# Minibinder substitutions against glutathione transferase GstA

Our target is glutathione transferase GstA from the Pseudomonas syringae group.

Target sequence: MKLYYSPGSCSLGAHIVLHEAGVAHELVKVNLRQHTLESGEDYYAINPKGAVPALGLDDGAVLTEGAAVLQYLGDHFVPALVPANGTLARARLQEILNYLAAEYHKAWTPLFYLAKGADATDAQRPVIAKQTYLNGLLADGRDYLLGNDFSVADTYLFAVTRWSVNFGISLEALPALQAFMARVEARPSVKAVLKAEGLPELFNKA

Starting binder: GRRRFSPEDEEFEAYLNFFLSFFGYDLEEVKRRDKDKGYDDSMLREMAALLARYYQSDDPKDRKEAKDELLDLLEELYQ

The two are predicted to dock like this:
């Protein structure tokens, strides 16, 4: 089984779930600027959408879209990280995954495409509004998005929220979200994945 | 805790990699191009100073300037 990833992209969430599951996997790094593998092979031949994550299955199928990949990995390899199919609890997972994919992740797009030298303030505002909502969800003493148990949704929230550091968006005014980021980063699986991707820990400083 | 970076630090490479991932650059390719141009780590040292400003400055204008200078160095490296 292969994970097609780019360091620090939203594929980080799928990588964390693979490590939580302890399932054997190969990491295949994608250059998202050139749409090539390290070997020089054309990534569009693997995923025509050119995005990560993509999950290469042993039978040759390729599953794409982060929220679908996360649920597949949970269901097949680490059931503790997903509620059972056909329950309200699973629908609540899908509700937050759809929000993360369609609203929160999408809100970042203008920041990634800002012209060099452009002021980012207007583009940051929608992201901060989404983070304010997410902070409110986490503010009732829960450890994670669905309650006190870690789920695949938390890996997606973590992966995307790390981008705040690269766009000058402070989490100081959002203490529940900031504490969530530190809590997820403290997990052994997350520390291992950050090291494997060559990335820094950002929220558990000495 | 404010961080100081040098090109020899493992932590510098992690933060550089984190920065590069947003702009579509590859860390190993950046390192190869620096070596191929014979910069003898001078460009990586300049990037280290800019990364410290980008991640640690309290002034949004200073952070934006550091980002723009980093992107300028990357454009130069890829010429």
């Amino acid at each position: 089984m292969k994970l097609y990833y780019s360091p620090g992209s939203c594929s980080l969430g799928a990588h964390i779930v693979l490590h939580e599951a302890g399932v054997a996997h190969e990491l295949v790094k994608v250059n998202l600027r050139q749409h090539t593998l390290e070997s020089g092979e054309d990534y569009y031949a693997i995923n025509p959408k050119g995005a990560v994550p993509a999950l290469g299955l042993d039978d040759g199928a390729v599953l794409t879209e982060g929220a679908a990949v996360l649920q597949y990995l949970g269901d097949h390899f680490v059931p503790a990280l997903v509620p059972a199919n056909g329950t309200l609890a699973r629908a609540r997972l899908q509700e937050i995954l759809n929000y993360l994919a369609a609203e929160y992740h999408k809100a970042w797009t203008p920041l990634f495409y800002l012209a060099k030298g452009a002021d980012a303030t207007d583009a940051q505002r929608p992201v901060i509004a989404k983070q304010t909502y997410l902070n409110g969800l986490l503010a009732d003493g829960r450890d994670y998005l669905l309650g006190n148990d870690f789920s695949v949704a938390d890996t997606y929230l973590f992966a995307v929220t790390r981008w705040s550091v690269n766009f000058g968006i402070s989490l100081e005014a959002l203490p529940a979200l900031q504490a969530f980021m530190a809590r997820v980063e403290a997990r052994p699986s997350v520390k291992a994945v950050l090291k494997a991707e060559g990335l820094p820990e950002l929220f558990n400083k000495a | 805790g404010r961080r100081r970076f040098s090109p020899e630090d493992e932590e510098f490479e992690a933060y550089l990699n984190f920065f590069l991932s947003f702009f579509g650059y590859d860390l190993e390719e950046v390192k190869r191009r620096d070596k191929d141009k014979g910069y003898d780590d001078s460009m990586l040292r300049e990037m280290a100073a800019l990364l410290a400003r980008y991640y640690q400055s309290d002034d949004p204008k200073d952070r934006k300037e550091a980002k723009d200078e980093l992107l300028d160095l990357l454009e130069e490296l890829y010429q």

Every structure and binding effect here comes from a prediction model, not a laboratory test.

## Round 1: p.Tyr15Phe/p.Tyr55Thr/p.Arg63Ser

We begin with three binder residues. Tyr15 rests against target Pro200 and Leu202, Tyr55 meets target Val165 and hydrogen-bonds to Asn166, and Arg63 grazes target Gly168. Once all three are replaced, the binder is predicted to grip far more loosely than its parent sequence. Phe15 keeps its partners, but Thr55 hardly reaches the target and Ser63 loses touch. Shortening residue 55 is a plausible cause, though not an isolated one.

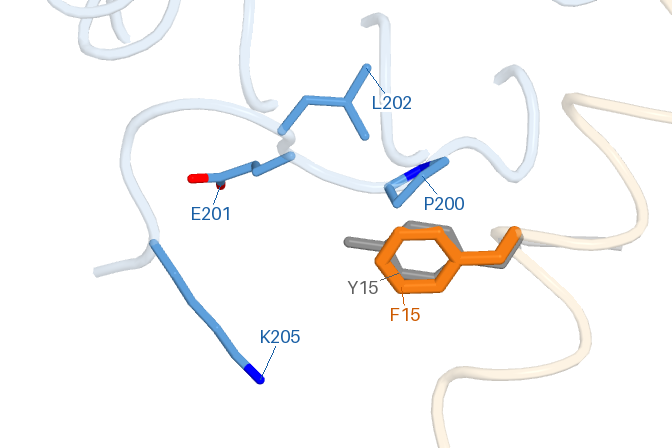
p.Tyr15Phe near target Pro200 and Leu202, with the old side chain gray, the new one orange and target residues blue. Only one of the repeated predictions is pictured each time, with dashes for its possible hydrogen bonds; the description keeps to bonds found in a majority of the models.

## Round 2: p.Met43Lys

Binder Met43, in helix 3, has no lasting target contact. The prediction places p.Met43Lys about level with the parent sequence, which we keep. Lysine finds no partner either.

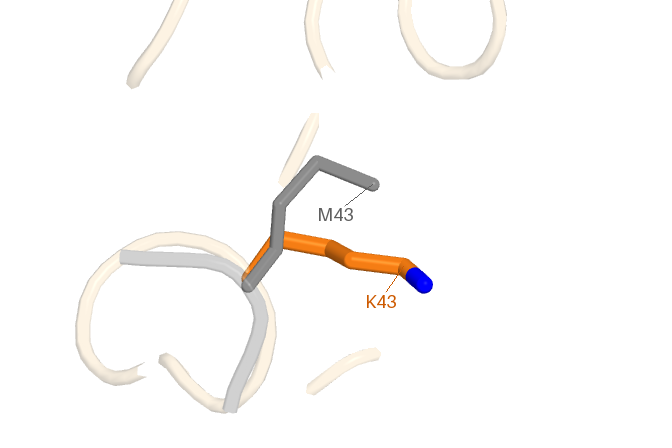
p.Met43Lys, with no target residue close enough to draw.

## Round 3: p.Phe18Glu

Binder Phe18, in helix 1, nestles among target Arg162, Val165, Asn166, Leu199, Pro200 and Leu202. Relative to the parent sequence, p.Phe18Glu is predicted to bind about the same, and is not adopted. Glutamate touches fewer residues but forms a salt bridge with target Arg162 and a hydrogen bond to Asn166, which may repay the lost packing.

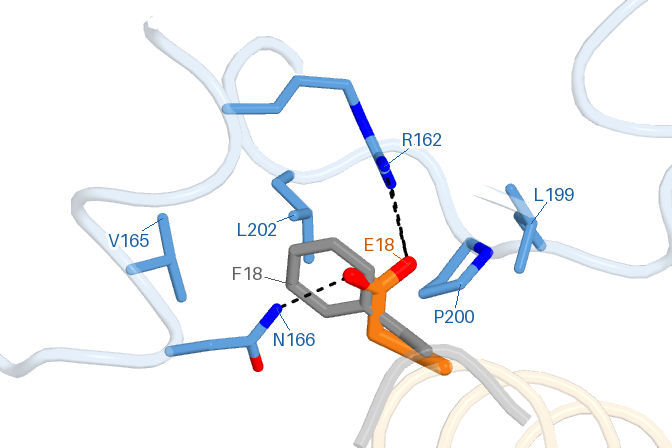
p.Phe18Glu among target Arg162, Asn166, Leu199 and Pro200.

## Round 4: p.Phe18His

Now we put a smaller, more polar ring into that same site. With p.Phe18His, the modelled binder holds less tightly, so phenylalanine stays. Like glutamate, histidine hydrogen-bonds to target Asn166 and touches Leu199 and Pro200, but it apparently gives up packing with no salt bridge to compensate.

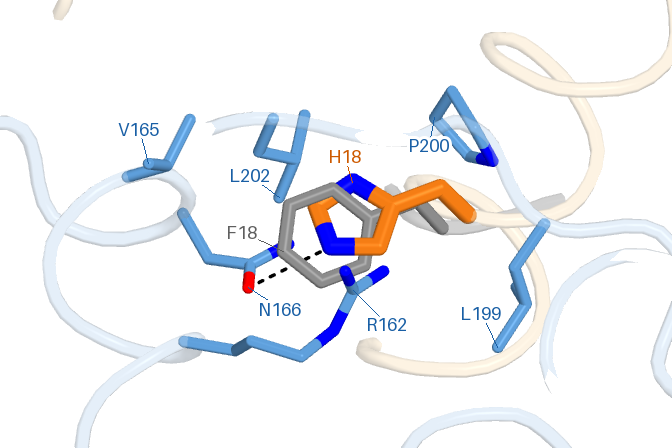
p.Phe18His among target Arg162, Asn166, Leu199 and Pro200.

## Round 5: p.Arg3Lys

Binder Arg3 sits in the opening loop, without a regular target partner. The binder bearing p.Arg3Lys is predicted to perform like the parent sequence, which stands. Lysine preserves the charge and is equally unengaged.

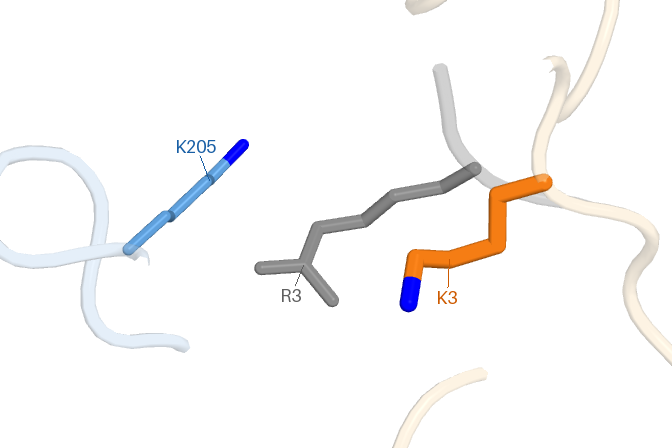
p.Arg3Lys near target Lys205.

## Round 6: p.Phe22Met

Binder Phe22, in helix 1, lies against target Phe112, Trp163, Asn166 and Phe167. Once p.Phe22Met is made, the binder is expected to grip more tightly, and this becomes our parent sequence. Methionine keeps the same partners, and binder Glu29 gains a hydrogen bond to target Gln34. Perhaps a flexible, hydrophobic chain fits these aromatic neighbors more comfortably than a rigid ring.

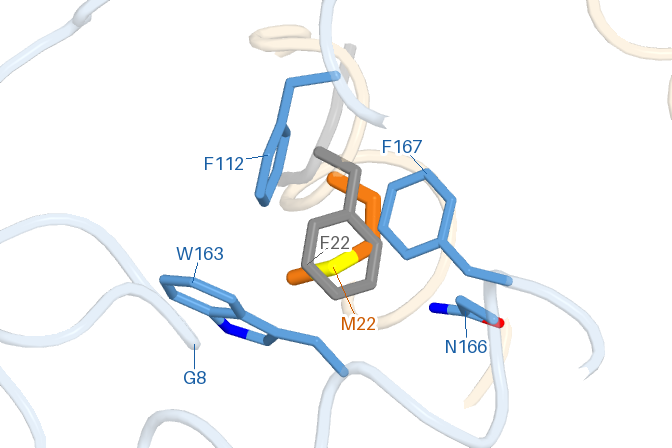
p.Phe22Met beside target Phe112, Trp163, Asn166 and Phe167.

## Round 7: p.Ala14Val

Binder Ala14 faces target Leu199 and Pro200. The calculation puts p.Ala14Val roughly level with the parent sequence, so alanine remains. Valine also reaches target Gly198, but binder Tyr15 loses target Leu202, and the two effects may cancel.

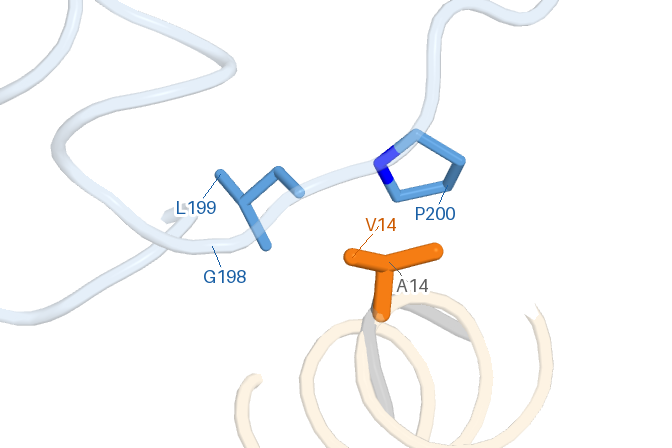
p.Ala14Val against target Gly198, Leu199 and Pro200.

## Round 8: p.Tyr15Phe/p.Phe19Lys/p.Asp26Ser

Here binder Tyr15 contacts target Pro200 and Leu202, Phe19 brushes target Asn166, and Asp26 pairs with target Lys29. Relative to the parent sequence, the triple substitution is predicted to bind far worse, and we drop it. The model cannot place it reliably. Removing a salt bridge could matter, as could charging a hydrophobic position, but we cannot separate them.

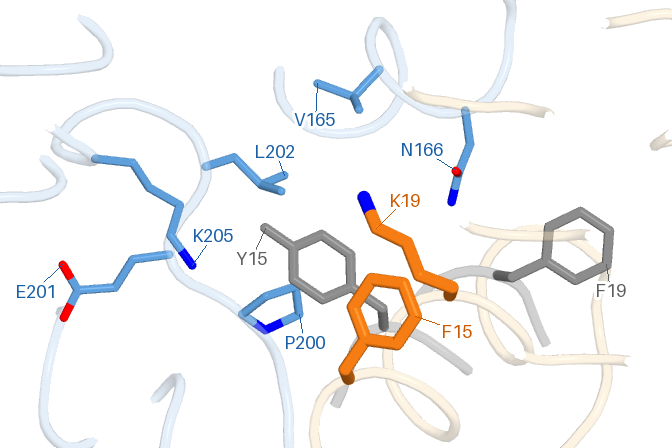
p.Tyr15Phe and p.Phe19Lys, laid onto the parent's pose, near target Asn166, Pro200 and Leu202.

## Round 9: p.Arg4Pro

Binder Arg4 is a loop residue with no persistent target contact. With p.Arg4Pro, the modelled binder holds about as tightly, and the parent sequence stays. Proline is also unengaged, and the loop seems to tolerate its stiffness.

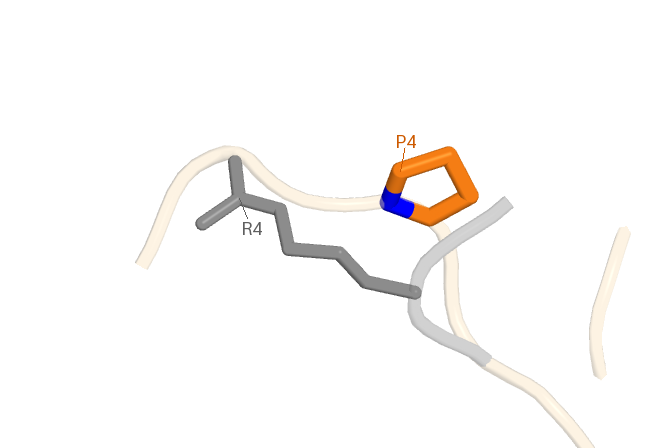
p.Arg4Pro, with no target residue in drawing range.

## Round 10: p.Lys61Asp

Binder Lys61, in helix 4, lies outside the interface. The binder bearing p.Lys61Asp performs like the parent sequence in the prediction, and is set aside. Aspartate stays clear of the target too. Binder Glu29 loses hydrogen bonds to target Asn31 and Gln34, suggesting that these contribute little.

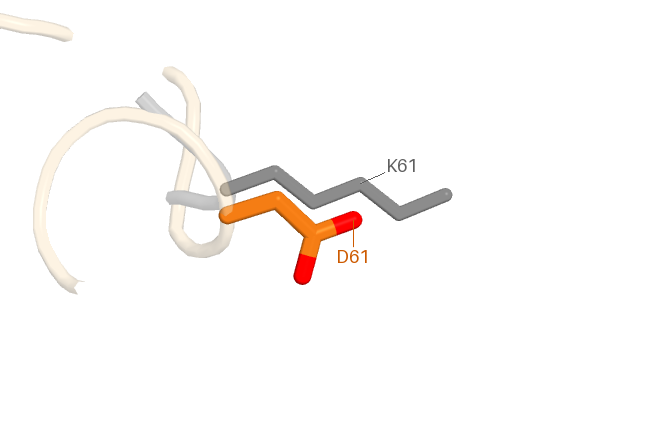
p.Lys61Asp, with no target residue nearby to show.

## Round 11: p.Tyr15Lys/p.Phe18Val/p.Tyr55Ser

These three binder rings together cover target Val165, Asn166, Leu199, Pro200 and Leu202. Once they are replaced, the binder is predicted to grip far more loosely, so we keep the parent sequence. No dependable binding pose emerges. The combined loss of aromatic surface probably matters, though no single substitution can be blamed.

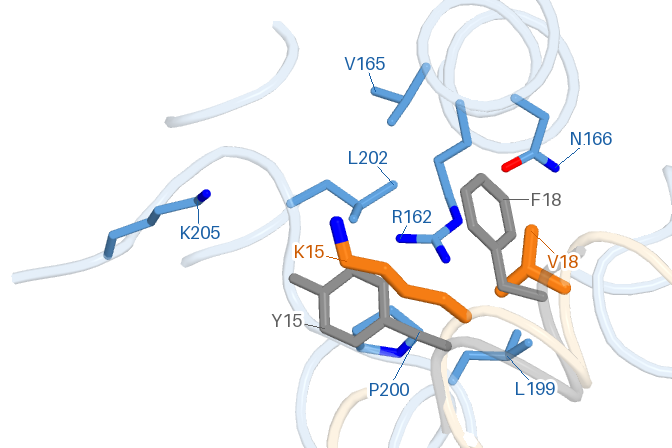
p.Phe18Val and p.Tyr15Lys near target Asn166, Pro200 and Leu202.

## Round 12: p.Tyr54Leu

Binder Tyr54, in helix 3, leans on target Asn166 and hydrogen-bonds to its backbone. The model rates p.Tyr54Leu about equal to the parent sequence, which stands. Leucine keeps the packing without the hydrogen bond, so the hydroxyl looks dispensable.

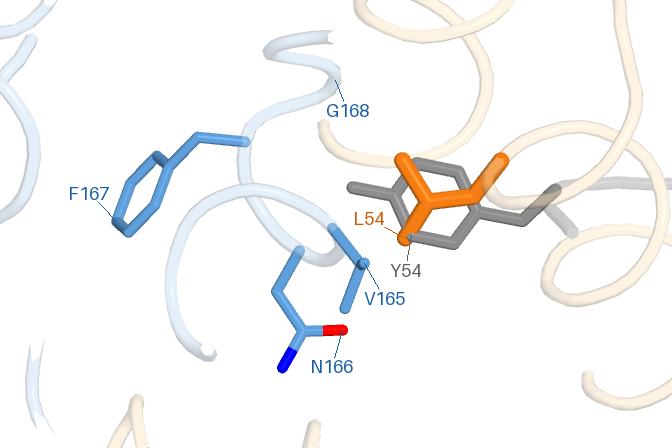
p.Tyr54Leu near target Val165, Asn166 and Phe167.

## Round 13: p.Tyr15Asp

We return to binder Tyr15, against target Pro200 and Leu202, this time alone. Relative to the parent sequence, p.Tyr15Asp is predicted to bind worse, and is discarded. Aspartate keeps Pro200 but loses Leu202, while binder Phe18 shifts its contacts. A short, charged side chain probably covers this hydrophobic patch poorly.

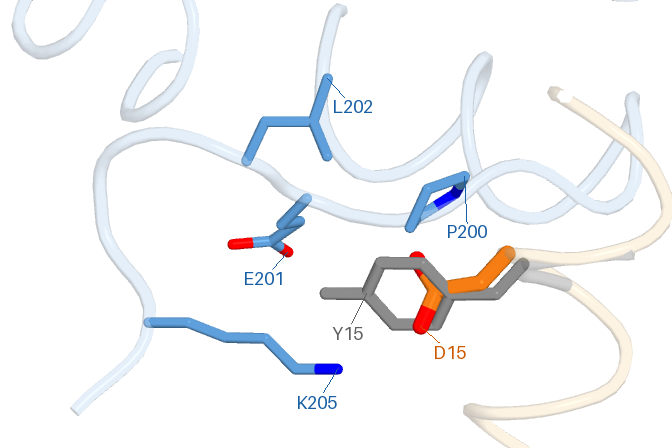
p.Tyr15Asp near target Pro200, Glu201 and Leu202.

## Round 14: p.Glu13Leu

Binder Glu13 only skims target Gly198. With p.Glu13Leu, the binder is expected to hold about as tightly, so the parent sequence remains. Leucine finds no target surface to settle against.

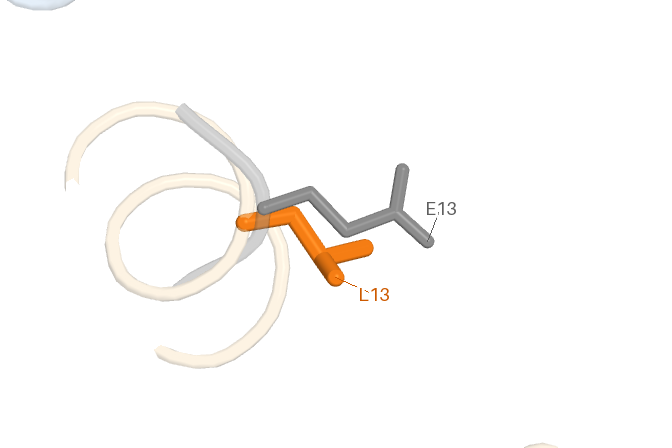
p.Glu13Leu, with no target residue near enough to appear.

## Round 15: p.Phe18Ile

Binder Phe18 currently spans target Val165, Asn166, Leu199, Pro200 and Leu202. The binder bearing p.Phe18Ile is predicted to fall far below the parent sequence, and we leave it behind. Its placement is uncertain, so we cannot read new contacts. Hydrophobicity alone seems insufficient: branched isoleucine offers neither the ring's broad face nor glutamate's charge.

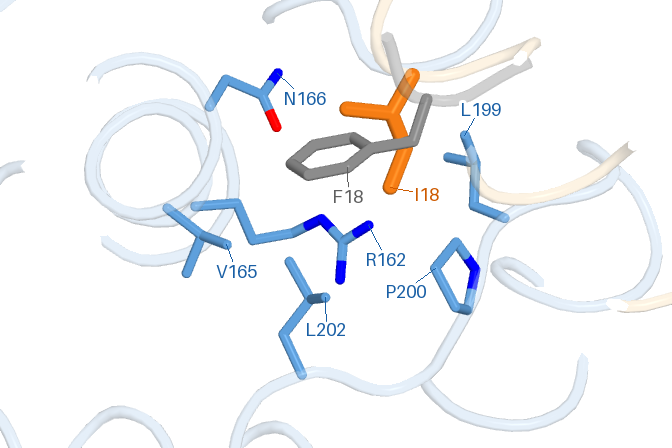
p.Phe18Ile among target Arg162, Asn166, Pro200 and Leu202.

## Round 16: p.Glu11Val/p.Phe18Lys/p.Phe23Met

Binder Glu11 forms a salt bridge with target Lys205, Phe18 fills the site we just saw, and Phe23 lightly touches target Arg33. Once all three change, the predicted grip is far looser, and the parent sequence stays. The model finds no trustworthy arrangement. Lysine could repel target Arg162, but the other substitutions may contribute too.

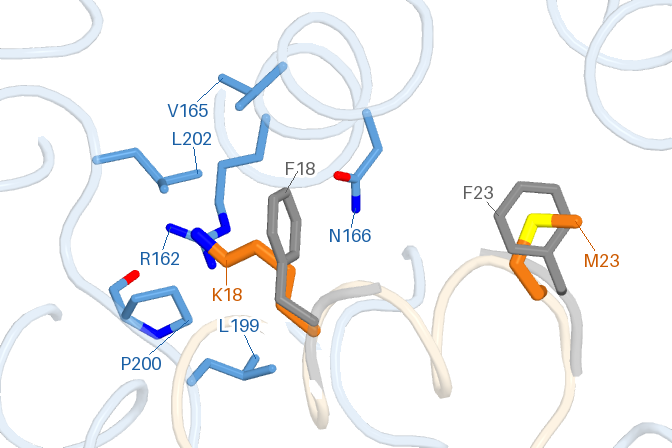
p.Phe18Lys and p.Phe23Met, laid onto the parent's pose, with target Arg162, Asn166 and Pro200.

## Round 17: p.Lys35Arg/p.Tyr54Phe/p.Leu71Glu

Binder Lys35 has no stable target partner, Tyr54 touches and hydrogen-bonds to target Asn166, and Leu71 lies along target Lys116. The prediction places this combination above the parent sequence, and we carry all three forward.

Arg35 remains unengaged, Phe54 keeps its packing without the hydrogen bond, and Glu71 still lies along target Lys116. Binder Phe23 gains a backbone hydrogen bond to target Arg33, while Met22 loses target Phe112 and Trp163. Extra negative charge beside the lysine may help, although Glu71 shows no salt bridge and no substitution can claim the gain alone.

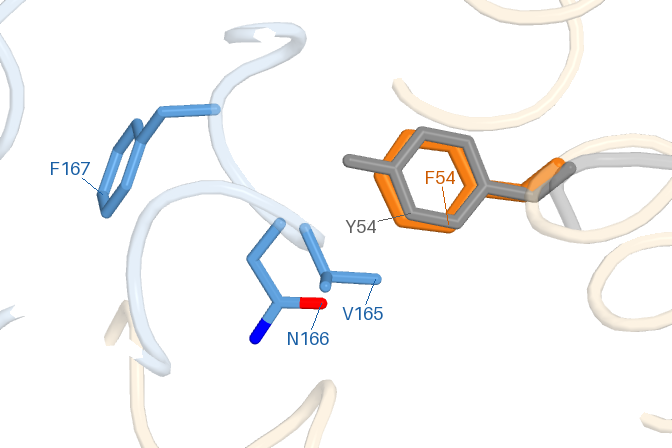
p.Tyr54Phe near target Val165, Asn166 and Phe167.

## Round 18: p.Phe54Met

The binder's new Phe54 presses against target Asn166. Relative to the parent sequence, p.Phe54Met is predicted to bind far worse, so phenylalanine stays. Methionine scarcely meets Asn166, and binder Phe18 and Phe23 lose their backbone hydrogen bonds to the target. Tyrosine, leucine and phenylalanine all maintained packing here, so a broader, less flexible side chain may be needed.

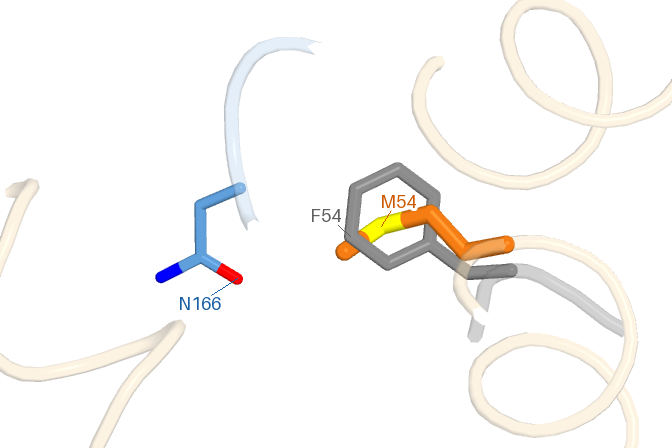
p.Phe54Met beside target Asn166.

## The resulting design

The best design comes from round 17 and carries p.Phe22Met/p.Lys35Arg/p.Tyr54Phe/p.Leu71Glu. It is predicted to bind far better than the starting binder, with a confidently modelled interface.

Final binder: GRRRFSPEDEEFEAYLNFFLSMFGYDLEEVKRRDRDKGYDDSMLREMAALLARFYQSDDPKDRKEAKDELEDLLEELYQ

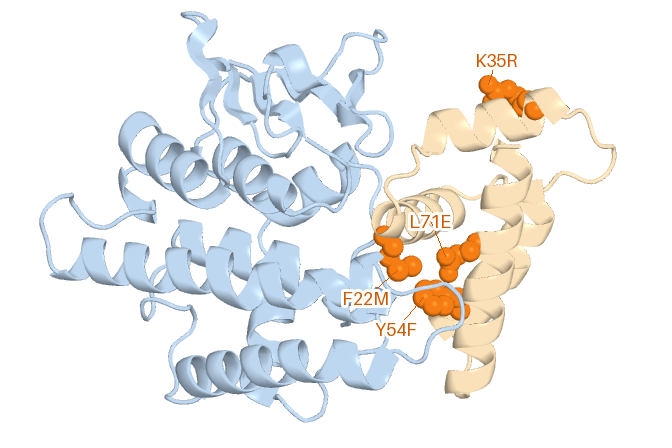
The whole final complex, with the target pale blue, the binder pale orange and side chains that differ from the start as orange spheres.

## What this target wants

The predictions favor a binder that surrounds target Asn166 and covers the hydrophobic stretch from Leu199 to Leu202. On binder helix 1, that means a large ring at 15, phenylalanine at 18 and methionine at 22. Glutamate is a tolerated alternative at 18, probably through its pairing with target Arg162. On helix 3, position 54 takes an aromatic ring or leucine, and Tyr55 seems worth keeping, although it was never changed alone.

Around this core, the favored design sets binder Glu71, Asp72 and Glu75 near target Lys116, and binder Asp26 against target Lys29. Binder Asn17, Lys64 and Asp68 hydrogen-bond to the target's backbone. None of these was tested individually.

The predictions argue against aspartate at 15, histidine or isoleucine at 18, methionine at 54, and removing several interface rings at once. Single substitutions away from the interface leave computed binding essentially unchanged.